# Shaping a nanobody against glutaredoxin

The target is glutaredoxin, and the binder is a 113-residue nanobody (VHH).

Target sequence: MIKPKLLRHIRNGVKLLAEGNEYTCKQRGITKVGLFNKELPMRYFTKSPLTLVPAAEYYKDPEAARAKIKDALDLLVEEGYLTIRQHTESSFYYKPTLKVTSNDNDESAE

Starting nanobody: DVQLQASGGGSVQAGGSLRLSCVASQNIFSFVFMGWYRQVPGSQRERVALITSSGTRYAGSVEGRFTISRDNAKNSIYLQMNNLKPEDSAVYYCRAKSSDDYWGQGTQVTVSS

Here is the predicted structure of the unmutated complex.
Amino acid sequence: MIKPKLLRHIRNGVKLLAEGNEYTCKQRGITKVGLFNKELPMRYFTKSPLTLVPAAEYYKDPEAARAKIKDALDLLVEEGYLTIRQHTESSFYYKPTLKVTSNDNDESAE
Amino acid sequence: DVQLQASGGGSVQAGGSLRLSCVASQNIFSFVFMGWYRQVPGSQRERVALITSSGTRYAGSVEGRFTISRDNAKNSIYLQMNNLKPEDSAVYYCRAKSSDDYWGQGTQVTVSS
């Protein structure tokens, strides 16, 4: 149910995390930039929702924003922007792929 | 080593229905998502329907006509296809994603006008 514009915004946030641009991450409130090939647990993406959703969306309904982040991450795995690794039966780690960092492969018309 | 067995394809006239099944060789509650994809020769495989922990999604061309469902006890997902159109003709593949990416062998759906 995530809208295309919001999905693109979240994908761009994941790209910034993968690239590790410290200045750009700081401007978006991303204070702990992991190494760019690091696997990240689901809680990392939902713990700091201002990283991946616009502030206006977050302030409207924080729990709905976190749910949208999860839905977007699962879609990004389906589209090949992220890989996952199963940690336990019910938990996964996410890692950006080269597709998320390629400027030439994503011409969003939205 | 996960195996996915897709079945239920066949030939049908436009307006008809088919139900596809995909049986996994293990419990399916551990997959991040499962889904149905289709491919016609010469084209890229396209997403038809997806089921995740957060719900279901459909391609716009099948919304309202197709329904994906899951039966954890039978380690299966299904695709109910109603009001079939000739453009729905394709090989349909089921997919399951965990750390690895698993695909079924495909089942042919042919819709004649």

Residues are numbered sequentially along each chain, without an antibody numbering scheme. Every structure and every verdict here comes from computation, and no affinity has been measured.

The starting design lies across a target helix and the neighboring strands. Target Glu78 sits in a cluster of binder side chains: Arg47 and Arg95 form salt bridges with it, Tyr37 makes a hydrogen bond, and Phe33 and Leu50 pack around it. CDR2 follows the helix, with Ser53 hydrogen-bonded to target Lys70, Ser54 to target Asp71, and Arg57 resting on target Leu75.

Toward the strands, binder Val32 and Lys97 share a largely hydrophobic patch built from target Val77, Ile84 and Phe92. Binder Ser99 hydrogen-bonds to the backbone of target Gln86, and binder Phe29 reaches Glu89 in a target loop. This design is the first working design, the reference against which a mutant is made and judged.

## 1. V32F and S99M

With V32F in CDR1 and S99M in CDR3, predicted affinity decreases. Val32 fits against target Asp74, Ile84 and Phe92, while Ser99 bonds to the backbone of target Gln86. The mutant cannot be placed reliably on the target. Phenylalanine may crowd the patch, and methionine has no hydroxyl to offer, but either edit could be responsible.

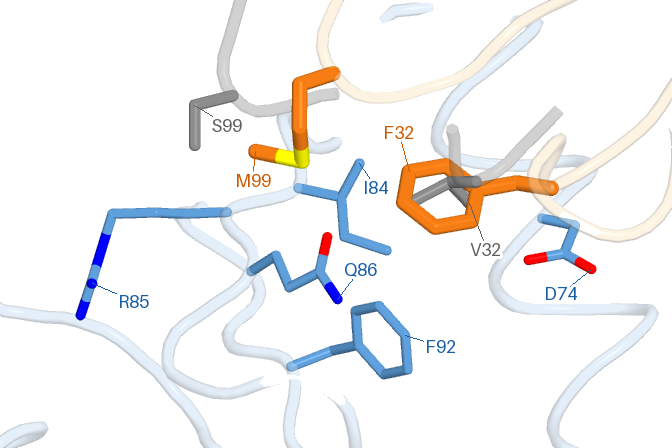
V32F and S99M near target Asp74, Ile84, Gln86 and Phe92, with old side chains in gray, new ones in orange and target residues in blue. These views use one predicted model apiece and draw its polar contacts as dashes; the discussion ignores those that don't recur across predictions.

## 2. F29Y and F33W

The CDR1 pair F29Y and F33W is predicted to destabilize the complex. Phe29 leans on target Glu89, and Phe33 covers target Val77 and Glu78. Both replacements are aromatic, yet no dependable pose emerges. Tryptophan might be too large for the cluster around Glu78, though it is not tested alone.

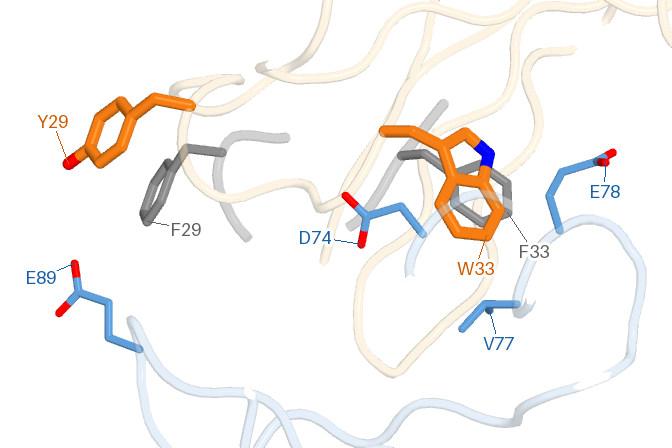
F33W and F29Y beside target Val77, Glu78 and Glu89.

## 3. F33P

F33P scores below the working design, and the binding geometry becomes uncertain. Proline removes the ring that lies over target Val77 and Glu78, and it also constrains the binder's backbone. Either could explain the predicted loss. We stay with phenylalanine.

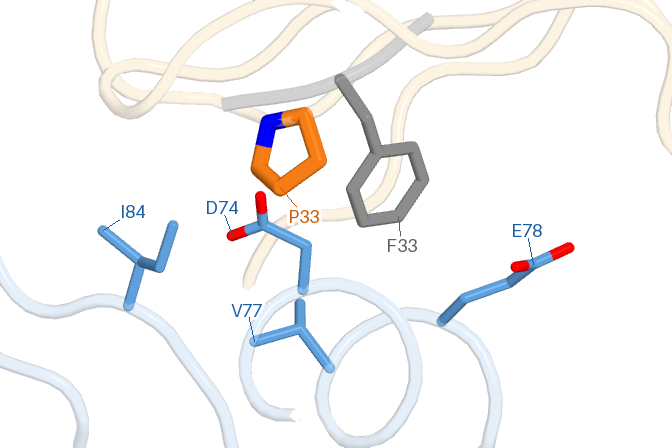
F33P with target Asp74, Val77, Glu78 and Ile84.

## 4. S53N

S53N in CDR2 leaves predicted affinity essentially unchanged. The serine's hydrogen bond to target Lys70 goes, and asparagine finds no lasting partner. Elsewhere, binder Arg47 gains a salt bridge to target Glu79. The two may offset each other, or the Lys70 bond may simply count for little. Ser53 stays.

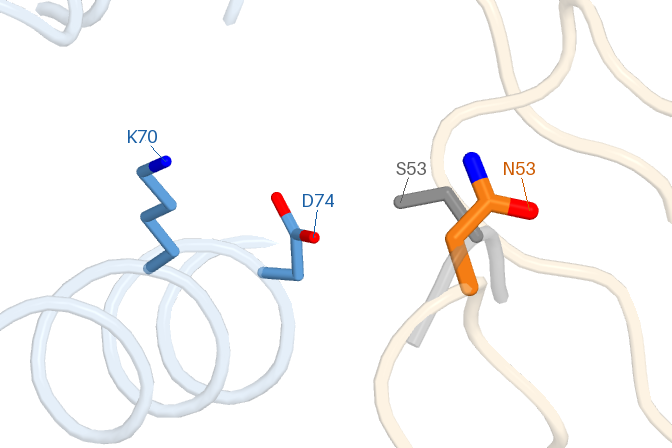
S53N next to target Lys70 and Asp74.

## 5. F29R and R95N

Combining F29R in CDR1 with R95N in CDR3 gives what is expected to be a weaker binder, with no trustworthy pose. Arginine could in principle pair with target Glu89, where Phe29 only packs. Asparagine, however, cannot replace the salt bridge from Arg95 to target Glu78. I suspect the lost charge, although the pair does not separate the two effects.

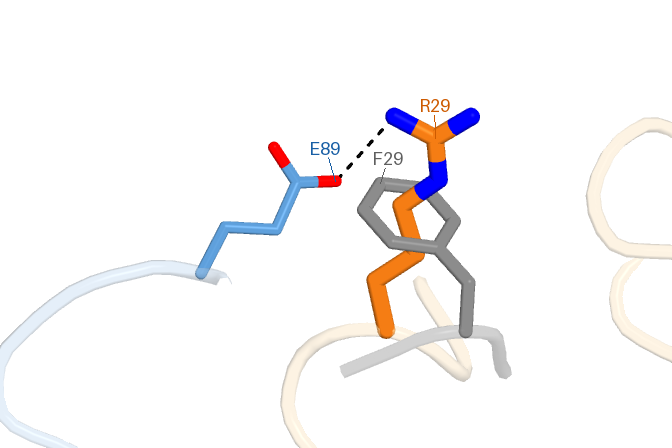
F29R alongside target Glu89.

## 6. S30Y and R57Y

For S30Y in CDR1 with R57Y in CDR2, the predicted effect is positive. Ser30 only grazes target Gln86, Glu89 and Phe92, whereas Tyr30 settles onto Glu89 and Ser90. Tyr57 keeps the arginine's contact with target Leu75, adds packing on target Met1 and Asp71, and hydrogen-bonds to Asp71.

Tyrosine plausibly suits these edges because it offers a broad ring with a polar tip. The credit belongs to the pair, and both edits enter the working design.

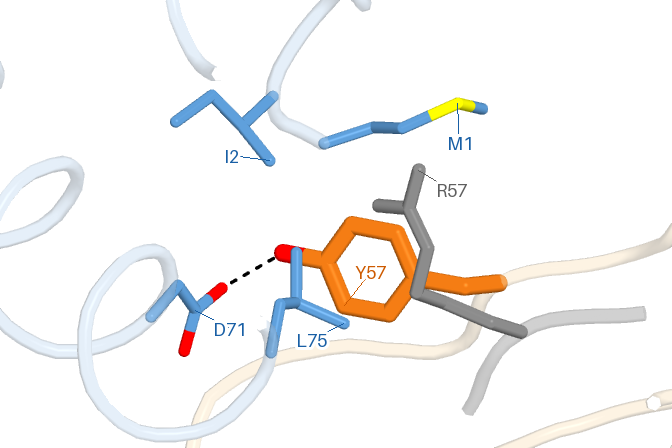
R57Y among target Met1, Ile2, Asp71 and Leu75.

## 7. V32I

V32I is predicted to stabilize the complex. Isoleucine keeps the valine's contacts with target Asp74, Ile84 and Phe92 and extends to target Val77, which binder Phe33 now lets go. One extra carbon seems to fill the patch better, perhaps without the crowding a ring would bring. Ile32 is carried forward.

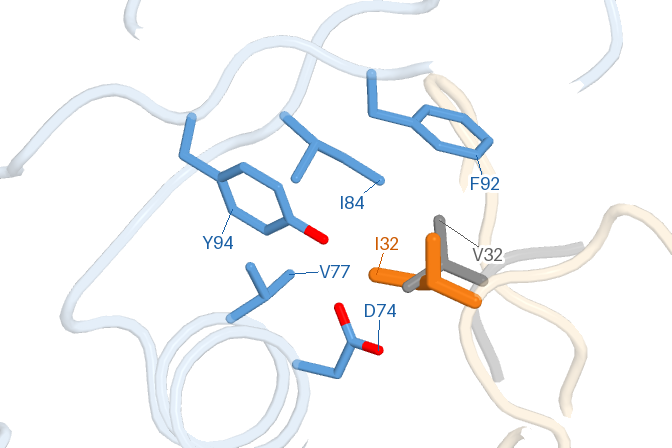
V32I against target Asp74, Val77, Ile84 and Phe92.

## 8. S54H

Predicted affinity increases with S54H in CDR2. Serine offers just a hydrogen bond to target Asp71. Histidine keeps such a bond, adds another through the backbone, and packs on target Ala67 and Asp71. The imidazole appears to supply both polar bonding and a flat surface to lay against the helix. His54 joins the working design.

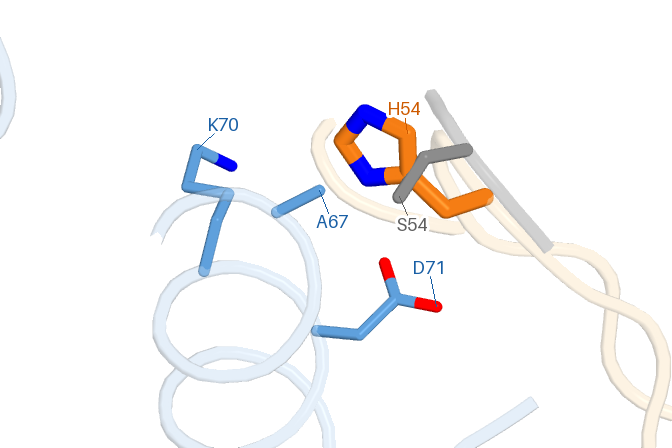
S54H near target Ala67, Lys70 and Asp71.

## 9. T52D and Y57R

The CDR2 mutant carrying T52D and Y57R scores far below the working design and has no reliable placement. Before the edits, Thr52 and Tyr57 both hydrogen-bond to target Asp71, and the tyrosine packs on target Met1, Ile2 and Leu75. Aspartate at 52 would bring like charges together. Since the starting design tolerates Arg57, repulsion is the likelier cause, though losing the ring may add to it.

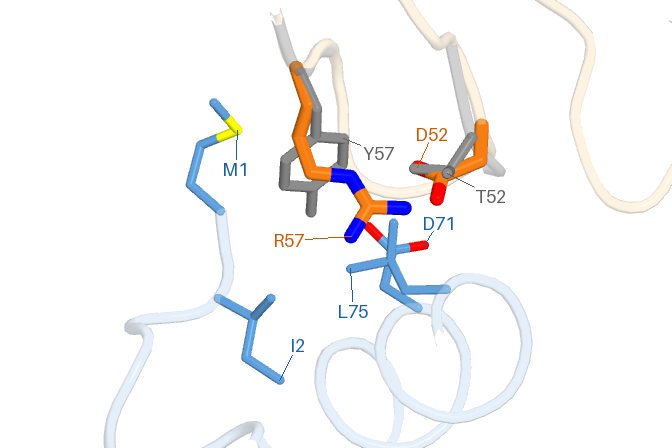
Y57R and T52D laid onto the working design's pose, with target Met1, Ile2, Asp71 and Leu75.

## 10. H54Y and Y57F

H54Y together with Y57F has a strongly negative predicted effect, and no convincing complex is obtained. Both original side chains hydrogen-bond to target Asp71. Phenylalanine lacks the hydroxyl needed at 57, and tyrosine at 54 may be too long to sit as histidine does over target Ala67. Keeping rings at both positions is apparently not enough.

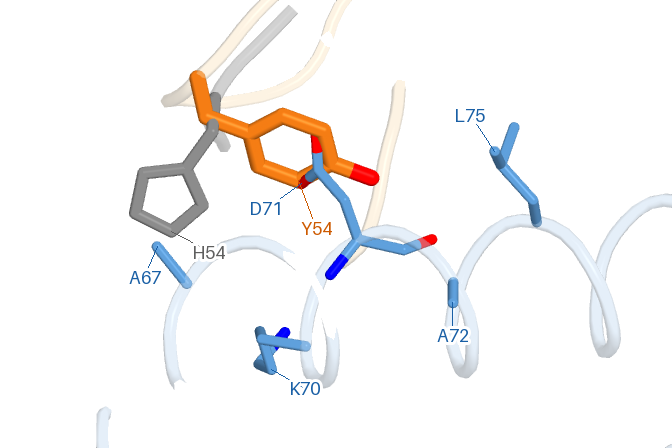
H54Y laid onto the working design's pose, near target Ala67, Lys70, Asp71 and Leu75.

## 11. F29S, I32V and T52L

The triple mutant F29S, I32V and T52L is expected to be a stronger binder. By now Phe29 has no stable contact, and serine in its place hydrogen-bonds to target Glu89. Val32 retains target Ile84 and Phe92 but gives up Asp74 and Val77. Leu52 trades the threonine's hydrogen bond to target Asp71 for packing on that residue.

The neighbors adjust as well. Binder Ser53 gains a backbone hydrogen bond to Asp71, while binder Tyr57 loses its own bond there and its contact with target Ile2, and binder Lys97 leaves Val77. All three edits are adopted. This does not show that valine beats isoleucine, since the other edits may be paying for the reversion.

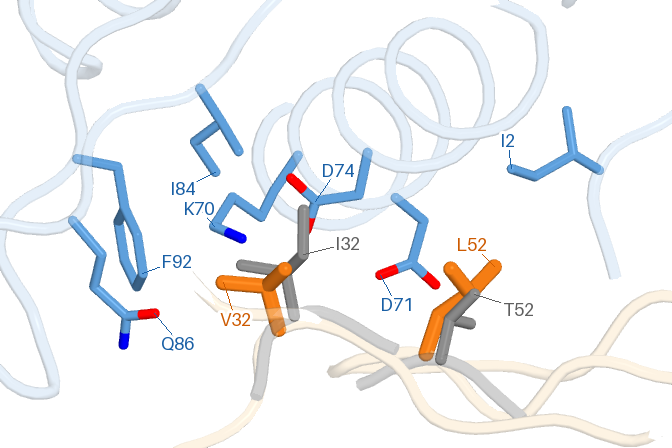
I32V and T52L with target Asp71, Asp74, Ile84 and Phe92.

## 12. S98F and S99F

Introducing S98F and S99F into CDR3 decreases predicted affinity. Phe98 hardly reaches the target, much like the serine before it. Phe99 spreads across target Ile84, Arg85, Gln86 and Phe92 but gives up the hydrogen bond to the Gln86 backbone.

Binder Phe33 and Lys97 regain target Val77, while binder Tyr30 loses Glu89 along with the packing and backbone bond it has by now formed with Gln86. The new hydrophobic surface seems not to repay those losses.

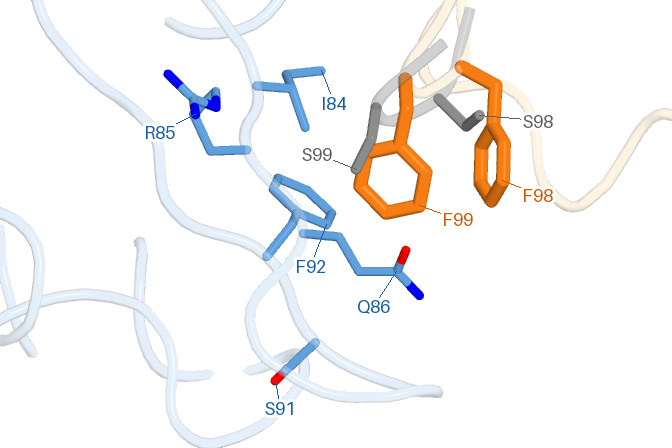
S99F and S98F beside target Ile84, Arg85, Gln86 and Phe92.

## 13. H54S

The reversion H54S is predicted to destabilize the complex. Serine still hydrogen-bonds to target Asp71, through both backbone and side chain, but the histidine's packing on target Ala67, Lys70 and Asp71 disappears. Histidine now outscores serine in two backgrounds, which suggests that its advantage lies in covering the helix.

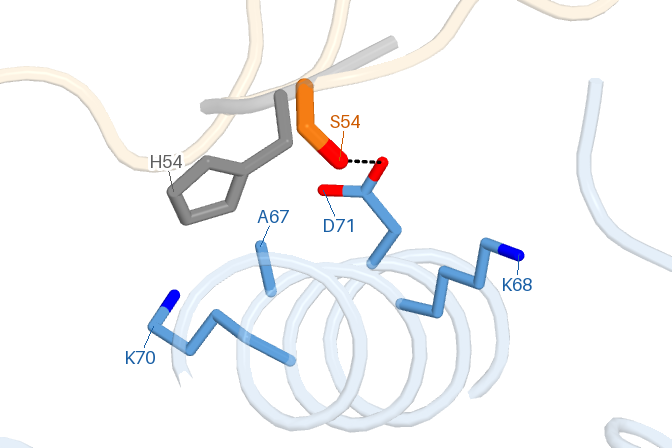
H54S near target Ala67, Lys70 and Asp71.

## 14. S99G and D100G

With S99G and D100G in CDR3, the mutant scores above the working design. Gly99 bonds to target Gln86 through its backbone, so the link survives without a hydroxyl. Neither aspartate nor glycine at 100 holds a persistent contact.

Elsewhere, binder Leu52 reaches target Asp74, Ser53 bonds to target Lys70, and Lys97 returns to target Val77. Binder Tyr30 releases Gln86, and binder Tyr37 stops packing on target Glu78. The local contacts do not explain the gain, which might reflect a more pliable loop or less negative charge near an acidic surface. Both glycines are kept.

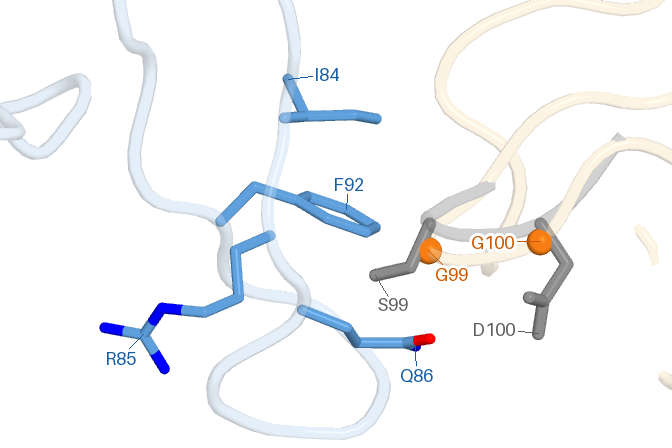
S99G and D100G by target Ile84, Arg85, Gln86 and Phe92.

## 15. L52N

L52N in CDR2 is expected to be a much weaker binder, and its pose is unresolved. Leucine packs against target Asp71 and Asp74, so a polar replacement might look sensible. Polarity as such is not the problem, because threonine is tolerated in earlier designs. More likely, this spot wants some nonpolar surface, which leucine and the threonine methyl provide and an amide does not.

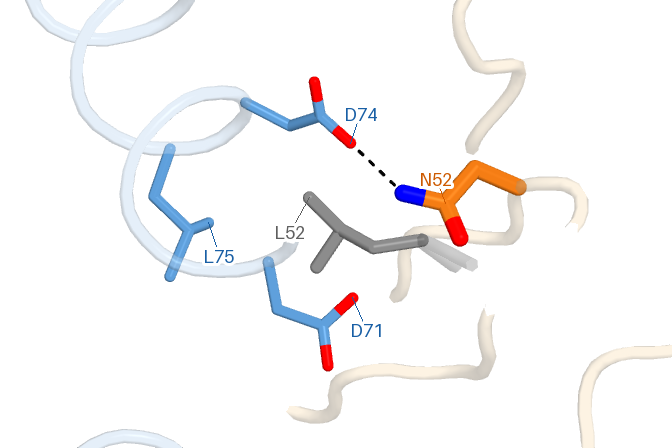
L52N among target Asp71, Asp74 and Leu75.

## 16. S98T

The predicted effect of S98T is negative. In the current CDR3, Ser98 packs on target Phe92. Threonine loses that contact and only brushes target Ile84 and Gln86. Its branched side chain may keep the loop from lying as close, so Ser98 remains.

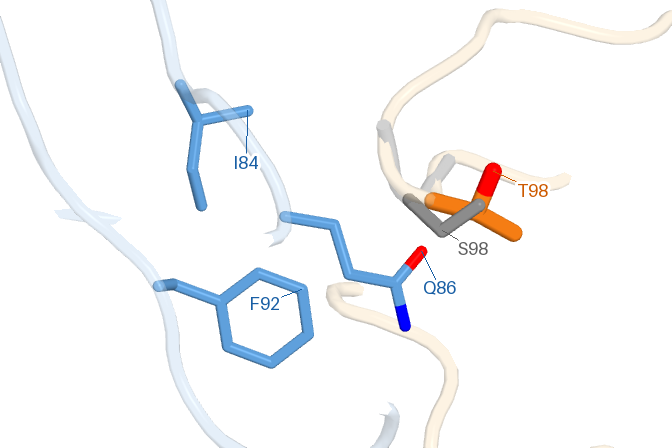
S98T near target Ile84, Gln86 and Phe92.

## 17. F33K and K97I

Predicted affinity decreases sharply with F33K in CDR1 and K97I in CDR3. Phe33 packs on target Glu78, and Lys97 lies along target Val77 and Ile84. On paper, lysine complements the glutamate and isoleucine suits the hydrophobic patch, but the mutant yields no credible pose. Lysine at 33 may disturb a cluster that already holds arginines, and isoleucine may lack the reach needed at 97. The pair leaves the cause open.

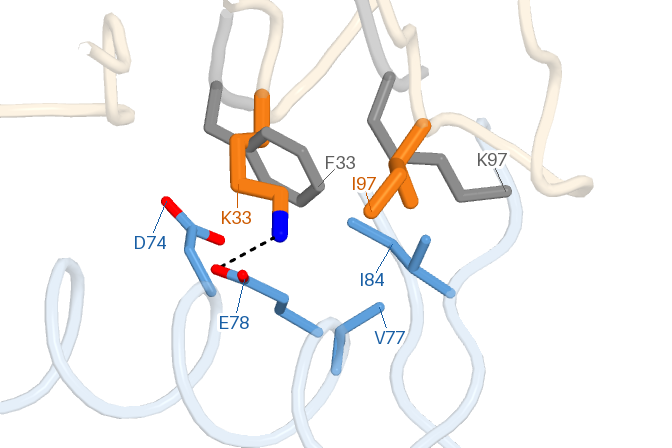
F33K and K97I with target Asp74, Val77, Glu78 and Ile84.

## The best design and what the target wants

The best design overall is mutant 14, which carries F29S, S30Y, T52L, S54H, R57Y, S99G and D100G relative to the start. It scores far above the starting design, and its interface is modelled with confidence.

Final sequence: DVQLQASGGGSVQAGGSLRLSCVASQNISYFVFMGWYRQVPGSQRERVALILSHGTYYAGSVEGRFTISRDNAKNSIYLQMNNLKPEDSAVYYCRAKSGGDYWGQGTQVTVSS

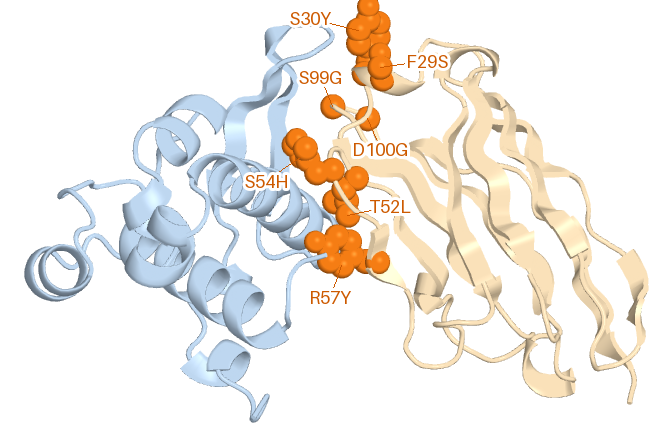
The final complex, with the target in pale blue, the binder in pale orange and side chains that differ from the start as orange spheres.

Around target Glu78, the predictions favor keeping the original cluster: Arg47 and Arg95 for charge, Tyr37 for a hydrogen bond, and Phe33 and Leu50 for packing. Arg47 also pairs with target Glu79. Every mutant that alters Phe33 or Arg95 scores lower, though only F33P does so as a single edit.

Around target Asp71, they favor a CDR2 that combines packing with hydrogen bonds. Leu52 and His54 cover the helix, the backbone at binder positions 53 to 55 bonds to Asp71, and Tyr57 rests on target Leu75. Asparagine at 52 and serine at 54 are disfavored. Aspartate at 52 and the H54Y and Y57F pair also look risky, on evidence from combined edits.

Over target Val77, Ile84 and Phe92, the predictions favor valine or isoleucine at binder position 32 and the long side chain of Lys97. Tyr30 covers target Glu89 and Ser90. The CDR3 tip fares best when small, with Ser98 against target Phe92 and glycines at 99 and 100 alongside target Gln86. Extra bulk at that tip is the thing to avoid, as every mutant that adds it is predicted to bind less well.